A tryptophan on a surface helix was the most distinctive residue of this site on the target, a methylated-DNA--[protein]-cysteine S-methyltransferase from Actinomycetota. The binder was a 67-residue minibinder. All structures and binding effects described here were predicted by computation, and none was measured.

Target sequence: MRLRRRVKKDRFLFVCYEIVHGIGALVFSDKGLIGLILPYVKKEETLREVYKKFSSSVDCEITEISRDKDSLIWPLLYYFQGREVKFDYVLDLRGFTKFEEEVYKAVISVPFGELRSYKWVAETIGKSGAYRAVGNALAKNLIPIVVPCHRITSNDGRLGGWSGKEGWKRKLLELEGLRNEG

Starting binder: QDYSEAFSLLSEGGILPESEEEARQALLASGRYSEEEARAIARAFMPRLDRAIRFSGEFYEEALAEQ

This is the structural model for those sequences.
Amino acid sequence: MRLRRRVKKDRFLFVCYEIVHGIGALVFSDKGLIGLILPYVKKEETLREVYKKFSSSVDCEITEISRDKDSLIWPLLYYFQGREVKFDYVLDLRGFTKFEEEVYKAVISVPFGELRSYKWVAETIGKSGAYRAVGNALAKNLIPIVVPCHRITSNDGRLGGWSGKEGWKRKLLELEGLRNEG
Amino acid sequence: QDYSEAFSLLSEGGILPESEEEARQALLASGRYSEEEARAIARAFMPRLDRAIRFSGEFYEEALAEQ
């Protein structure tokens, strides 16, 4: 490792955000937002998740933003207060397949406080019947909330699959004034 | 004017002030600012918060350009 060139191939930055019940993170590449870590009780847990999800090689450097970071997290804090936010972070989706990107773009179009089905997503991207594949793509979502996978439910109103931390899909729906009464 | 420390204080605990008066009271409650300071900081904070919420991508580019 010390014999390698000092030129680094990947440099990711992250900023922690705190809400009443925990600490999460936003993770950025040189091209944009690549990750959102839903809150853990302890910052140490959040940091471990950042490294687990984004430290893909020995050439990767992950650094915490410590100064002038507040405006980066304010939209997310405002959202956690139950307020509608139209996030306009530039997203870096280079690690996903074309199919996955199509799914995420369709899901991003679902407004705050509205629900759509997995069927709706499949039809919207021109892949009618691809419900399982849509669910698999949503399970791989690294940027929950900004890519609002929590707004996608099964046709019968059940919550369906969820890739995030246990219980967070329900919490996010409740925060948006929704109840999945199935 | 460098209000970054005060703005960080207003973000602590994850509950942003939703008005200038709430921001002013939070700053006074900290014990770190005079009435005059708290008023000036709160007046600067609210428009900046509003802009960050509406244009988060713009602030992202500016903040990271300095890194």

Each variant was compared with the parent sequence, the best design up to that point.

The first variant was Leu16Gln/Leu49Gln. The binder's loop residue Leu16 lay against target Trp74, Leu77 and Tyr78, with a backbone hydrogen bond to Gln81, and Leu49 in helix 3 also touched Trp74. Predicted binding was greatly reduced, and no reliable complex emerged. Polar amides were probably poor cover for this hydrophobic patch, though neither edit was tested alone.

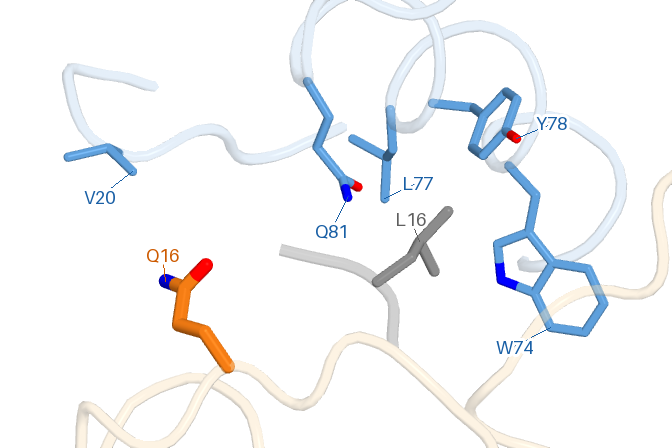
Leu16Gln overlaid on the parent's pose near target Val20, Trp74, Leu77, Tyr78 and Gln81, with the old side chain gray, the new one orange and target residues blue. Dashes in these pictures mark polar contacts in a single prediction; the discussion ignores those that don't recur across predictions.

Gly57Asn added a side chain in helix 4, where the glycine backbone hydrogen-bonded to target Asp88. The variant ranked worse. Asn57 kept that bond, touched Asp88 and Val90 and bonded to the Val90 backbone. Farther along the helix, however, Tyr60 and Ala63 lost target Leu72 and Leu64 lost Phe28, suggesting that the local gain displaced this helix.

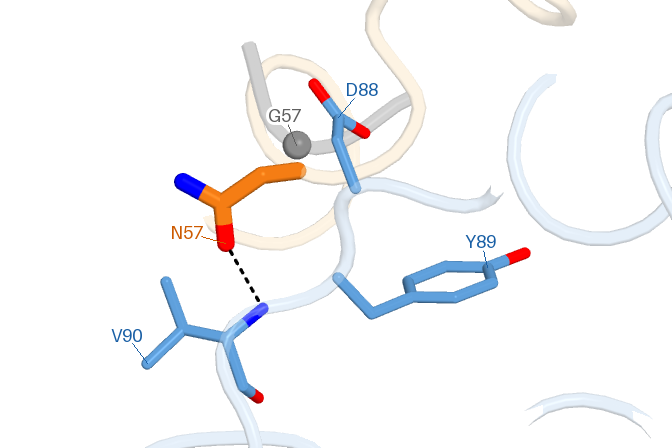
Gly57Asn beside target Asp88, Tyr89 and Val90.

Phe59Met/Tyr60Leu replaced two aromatic residues in helix 4. Phe59 rested on target Ser71, and Tyr60 on Phe28, Gly32 and Leu72. Computed binding went up, and this became the parent sequence. Met59 only grazed Ser71 and Leu72, while Leu60 kept the tyrosine's partners and added Tyr89. A compact aliphatic side chain may have fitted this hydrophobic pocket better, although the two edits shared the credit.

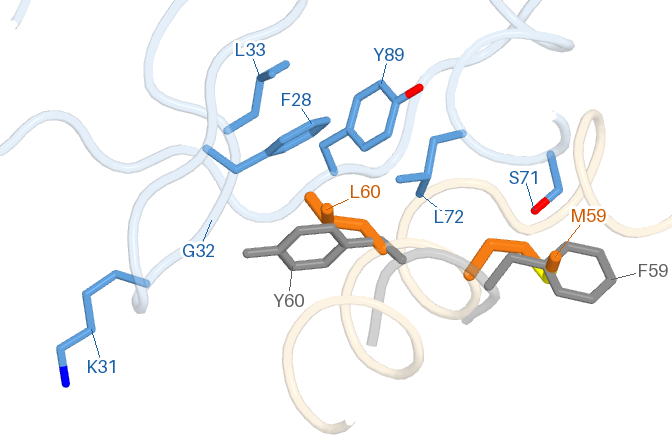
Tyr60Leu and Phe59Met near target Phe28, Gly32, Ser71, Leu72 and Tyr89.

In Ile53Leu/Glu62Leu/Leu64Phe, the original Ile53 of helix 3 touched target Tyr78. In helix 4, Glu62 had no lasting partner, and Leu64 brushed Leu13, Phe28, Ser29 and Gly32. The variant was expected to be a much weaker binder. Leu53 added Pro75, Leu62 stayed free, and Phe64 spread over Arg11, Leu13, Phe28, Ser29 and Asp30. Yet binder Ser11 lost its hydrogen bond to Trp74, Leu16 lost Tyr78 and Ser56 lost Pro75, so the new contacts may have come at the expense of central ones.

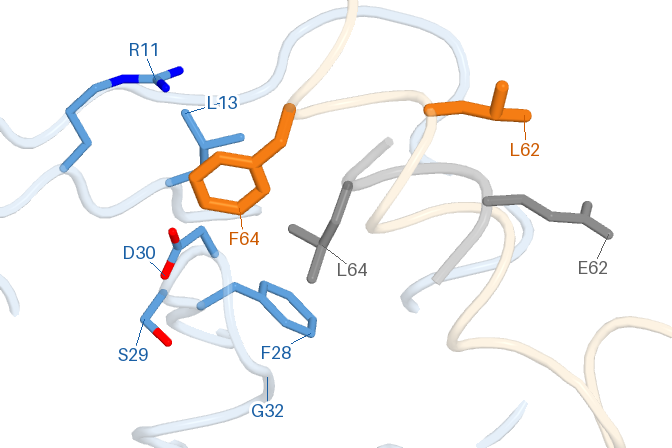
Leu64Phe and Glu62Leu, with target Arg11, Leu13, Phe28, Ser29, Asp30 and Gly32.

Leu16Asn/Ser56Met changed the loop leucine beside target Trp74 together with a helix 4 serine that touched Pro75 and Tyr89 and hydrogen-bonded to Asp88. It ranked far worse and could not be docked convincingly. Burying a polar group at position 16 was again a plausible cause, and the methionine's share was unknown.

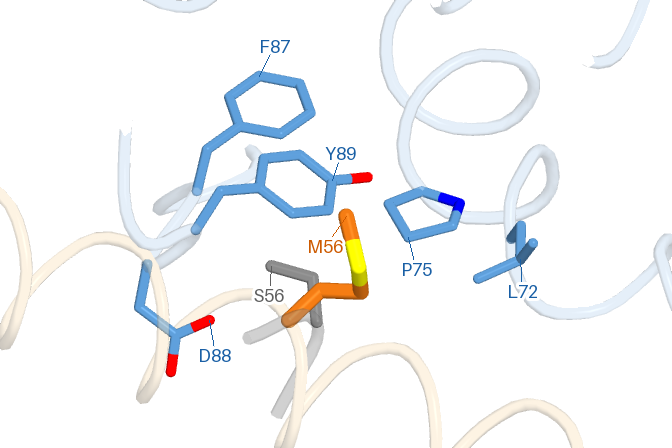
Ser56Met overlaid on the parent's pose near target Leu72, Pro75, Phe87, Asp88 and Tyr89.

Phe7Tyr/Glu18Asp altered the binder's Phe7 in helix 1, which touched target Trp74, and its loop residue Glu18, which touched Tyr78, hydrogen-bonded to Gln81 and formed a salt bridge with Arg83. Predicted binding was essentially unchanged, and the parent was kept. Tyr7 held Trp74 and reached Asp70, while the shorter Asp18 retained only the salt bridge. Preserving the ring and the charge was apparently enough.

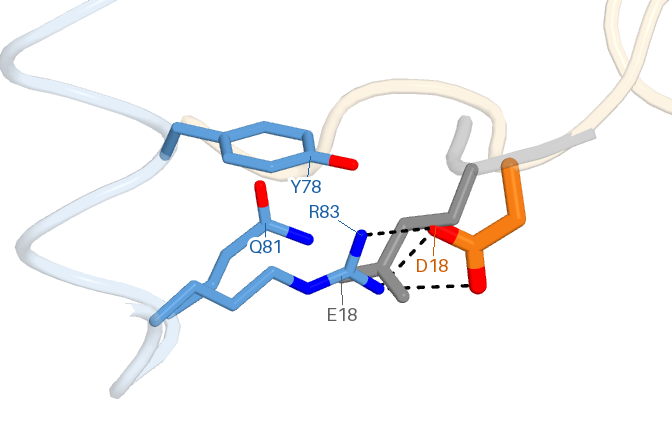
Glu18Asp near target Tyr78, Gln81 and Arg83.

Phe45Asn removed a helix 3 ring that leaned on target Trp74. Computed binding went down sharply, with no dependable placement of the binder. This single edit suggested that a small polar residue could not replace the phenylalanine, either in covering the tryptophan or in supporting the binder's fold.

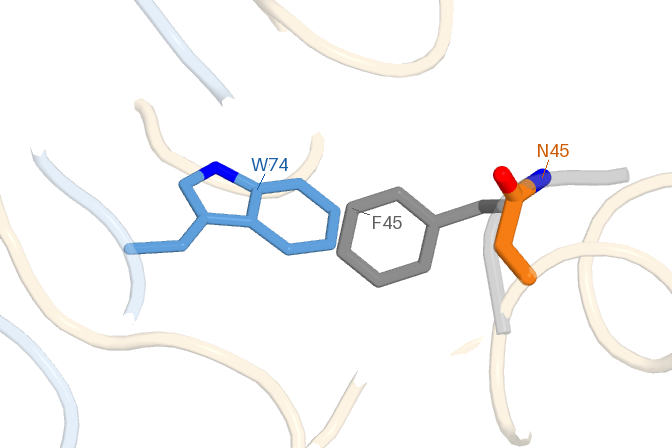
Phe45Asn with target Trp74.

Gly13Leu/Glu18Thr/Phe55Leu changed three binder loop residues. Gly13 lightly touched target Glu18, Ile19 and Val20, the binder's Glu18 met Tyr78, Gln81 and Arg83, and Phe55 skimmed Asp88. Predicted binding was much reduced, and the complex was too uncertain to interpret. Lost glycine flexibility, the missing salt bridge or altered packing at position 55 could each have contributed.

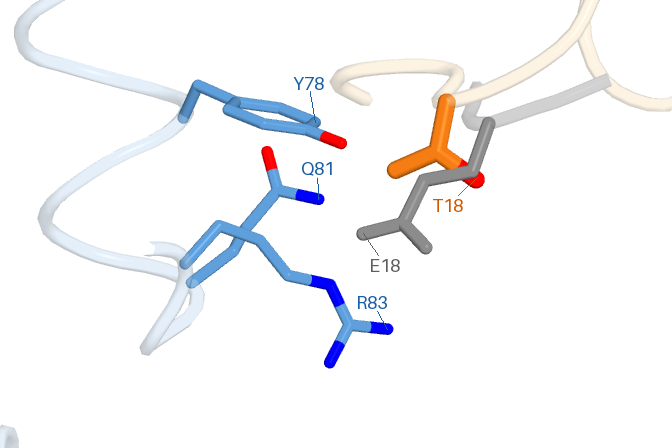
Glu18Thr overlaid on the parent's pose near target Tyr78, Gln81 and Arg83.

Ser56Pro replaced the serine at the start of helix 4 that contacted target Pro75 and Tyr89 and hydrogen-bonded to Asp88. The variant ranked better and became the parent sequence. Pro56 lay against all three residues without the hydrogen bonds, and binder Glu18 lost its bond to Gln81. Proline suits the first turn of a helix, and its rigidity and nonpolar ring may have outweighed those losses.

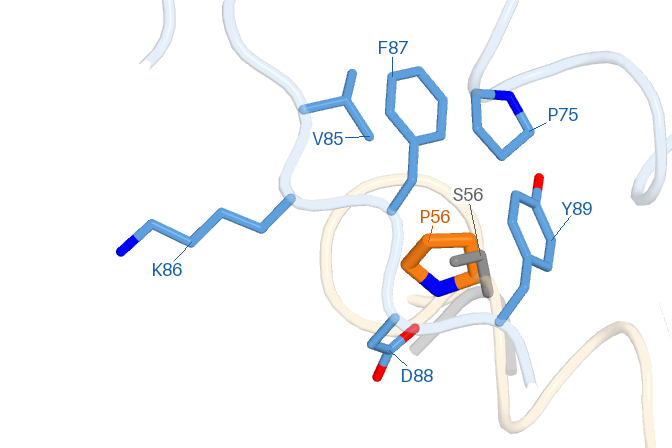
Ser56Pro near target Pro75 and the loop from Val85 to Tyr89.

Phe55Ile changed the neighboring loop residue, which had only a glancing contact with target Asp88. A far weaker binder was expected, and no trustworthy complex was found. So light a contact did not explain this; a beta-branched side chain may have strained the turn into helix 4.

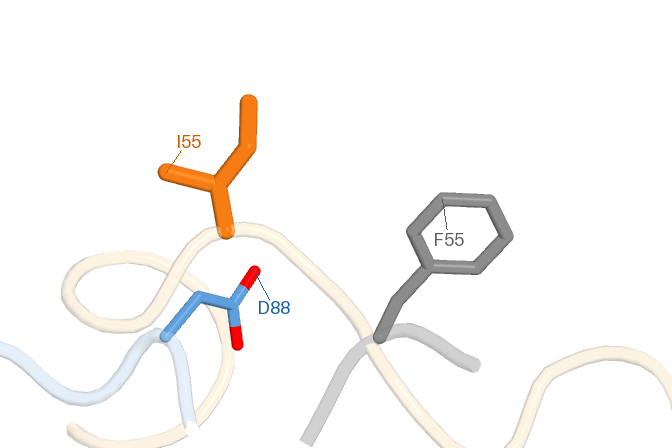
Phe55Ile overlaid on the parent's pose beside target Asp88.

Glu66Asn removed a charge near the end of helix 4, where the glutamate had no persistent target contact. It ranked about level with the parent, which was retained. Asn66 found no partner either, consistent with a peripheral position.

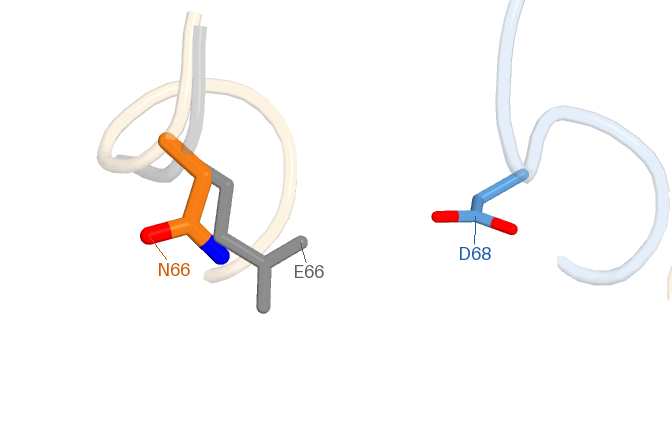
Glu66Asn with target Asp68.

Pro56Leu/Leu60Glu altered the proline against target Pro75, Asp88 and Tyr89 and the leucine against Phe28 and Tyr89. Computed binding fell steeply, leaving no credible docked structure. A carboxylate in the hydrophobic pocket was the likelier cause, but the edits were not separated.

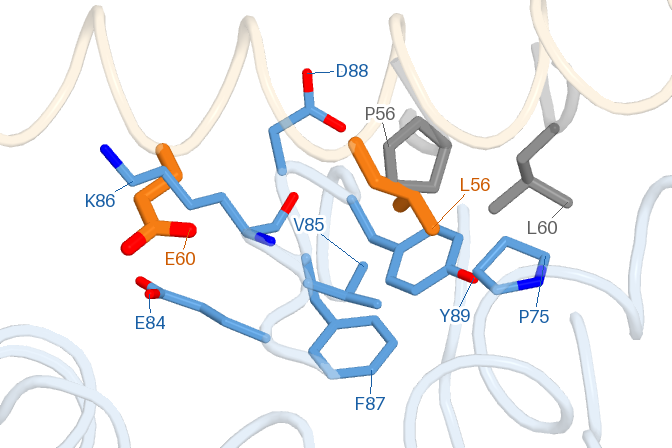
Pro56Leu and Leu60Glu overlaid on the parent's pose near target Pro75 and Glu84 through Tyr89.

In Ala26Arg/Phe55Asn/Gly57Asn, the original Ala26 of helix 2 had no regular target contact, Phe55 grazed target Asp88, and the Gly57 backbone bonded to Asp88. Predicted binding was improved, and all three edits entered the parent sequence. Arg26 stayed off the target, Asn55 still only grazed Asp88, and Pro56 lost its contact there. Asn57 kept the backbone bond, touched Asp88 and Tyr89 and bonded to the Val90 backbone. Because Gly57Asn alone had ranked worse earlier, any benefit probably depended on the changed neighbors. Asparagine at 55 may also have suited the turn, since it readily adopts unusual backbone angles.

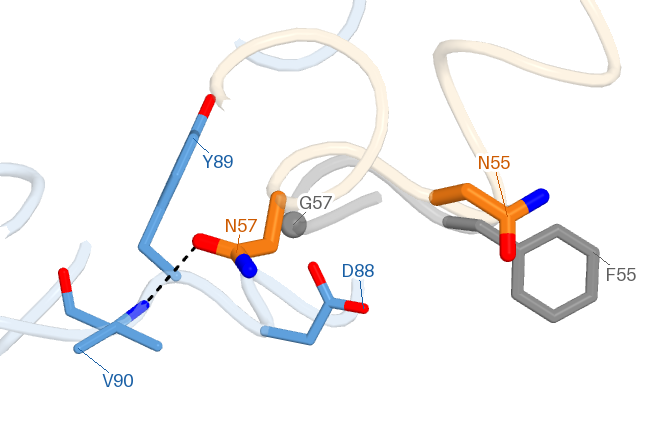
Gly57Asn and Phe55Asn beside target Asp88, Tyr89 and Val90.

Arg48Lys/Ala52Met/Met59Ala changed two helix 3 residues, Arg48 on target Trp74 and Ala52 on Ser71 and Trp74, plus Met59, which brushed Ser71 and Leu72. The variant ranked far worse. Lys48 and Met52 kept the same partners and Ala59 touched Leu72, but binder Phe7 lost Asp70, Ser11 lost its bond to Trp74, and Asn57 rearranged its bonding to Asp88. The bulkier Met52 may have crowded the tryptophan, though no variant isolated it.

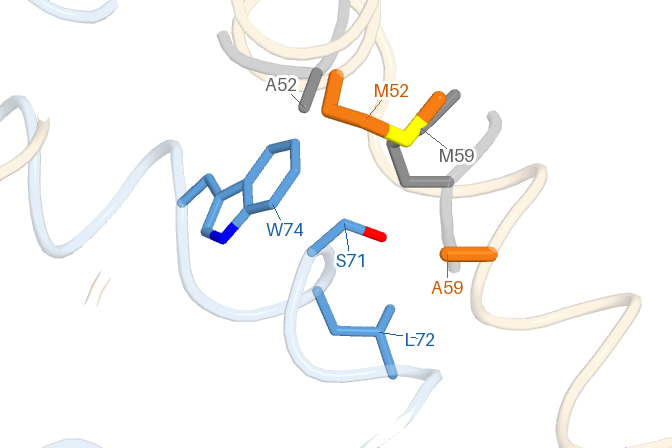
Ala52Met and Met59Ala near target Ser71, Leu72 and Trp74.

Phe7Gln/Ile53Leu/Glu66Leu replaced Phe7 against target Asp70 and Trp74, Ile53 against Tyr78, and Glu66, which in this parent lay near the like-charged Asp68. Predicted binding was strongly reduced. Gln7 kept only Trp74, Leu53 added Pro75 and Val85, and Leu66 touched Asp68. Binder Ser11 lost its bond to Trp74, Ala52 left that ring and Pro56 left Pro75. As in the earlier Ile53Leu variant, the center of the interface seemed to have shifted, and losing the ring at position 7 may have added to the cost.

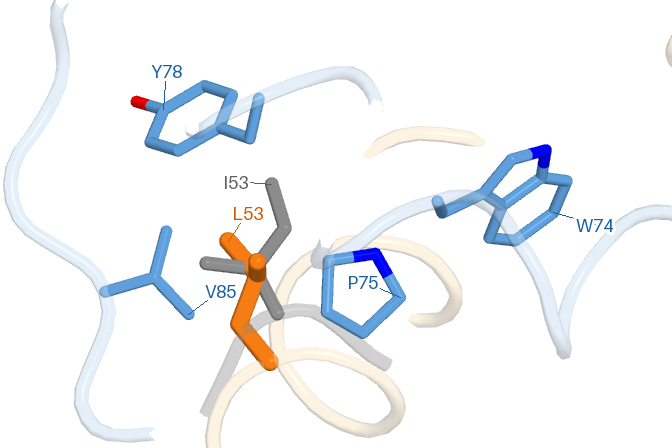
Ile53Leu near target Trp74, Pro75, Tyr78 and Val85.

Pro56Gln/Met59Ile exchanged the proline on target Pro75 and Tyr89 and the methionine lightly touching Ser71 and Leu72. Computed binding hardly moved, so the parent stood. Gln56 kept both partners, added Phe87 and bonded to the backbones of Lys86 and Asp88, while Ile59 sat more firmly on Ser71 and Leu72. Binder Asn57 no longer lay against Asp88 and Phe7 lost Asp70, so gains and losses may have canceled.

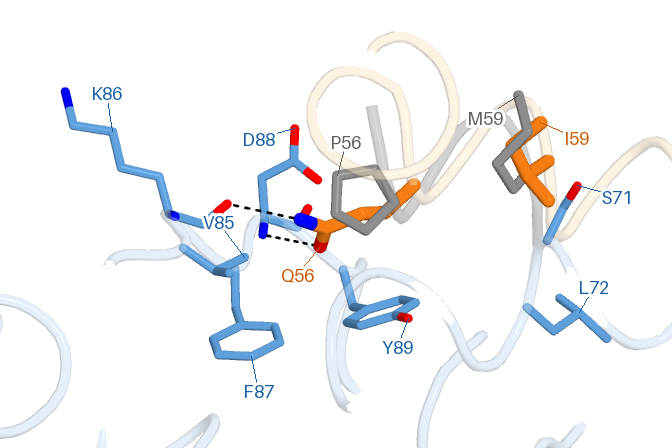
Pro56Gln and Met59Ile near target Ser71, Leu72 and Val85 through Tyr89.

The best design overall carried Ala26Arg/Phe55Asn/Ser56Pro/Gly57Asn/Phe59Met/Tyr60Leu. It ranked far better than the start, and its interface was predicted with confidence.

Final binder: QDYSEAFSLLSEGGILPESEEEARQRLLASGRYSEEEARAIARAFMPRLDRAIRNPNEMLEEALAEQ

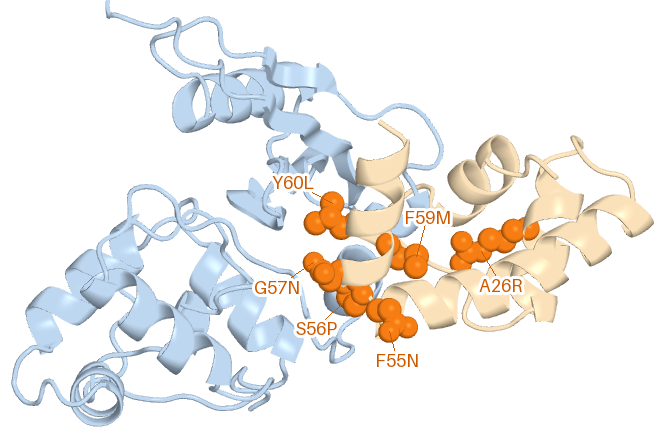
The final complex, with the target pale blue, the binder pale orange and side chains that differ from the start as orange spheres.

The predictions favored enclosing target Trp74 and its neighbors with hydrophobic binder residues: an aromatic ring at 7, Leu16, Phe45, Leu49, a small Ala52 and Ile53, with Arg48 alongside and Ser11 supplying a hydrogen bond. Every variant that put a polar amide at 7, 16, 45 or 49 ranked far worse, as did those that lost the Ser11 bond, although only Phe45Asn was tested alone.

Along helix 4, the predictions favored leucine at 60 for the target pocket of Phe28, Leu72 and Tyr89, introduced together with Met59. Proline at 56 suited Pro75 and Tyr89, and glutamine was comparable when paired with Ile59. Asn57 against the target's Asp88 to Val90 loop was favored only in the later background that included Asn55. Position 66 tolerated asparagine, and position 18 an aspartate alongside Tyr7. The predictions argued against isoleucine at 55 and, less conclusively, against a charge at 60, leucine at 53, or bulk at 52 or 64 that gained contacts or filled space while loosening the hold on Trp74.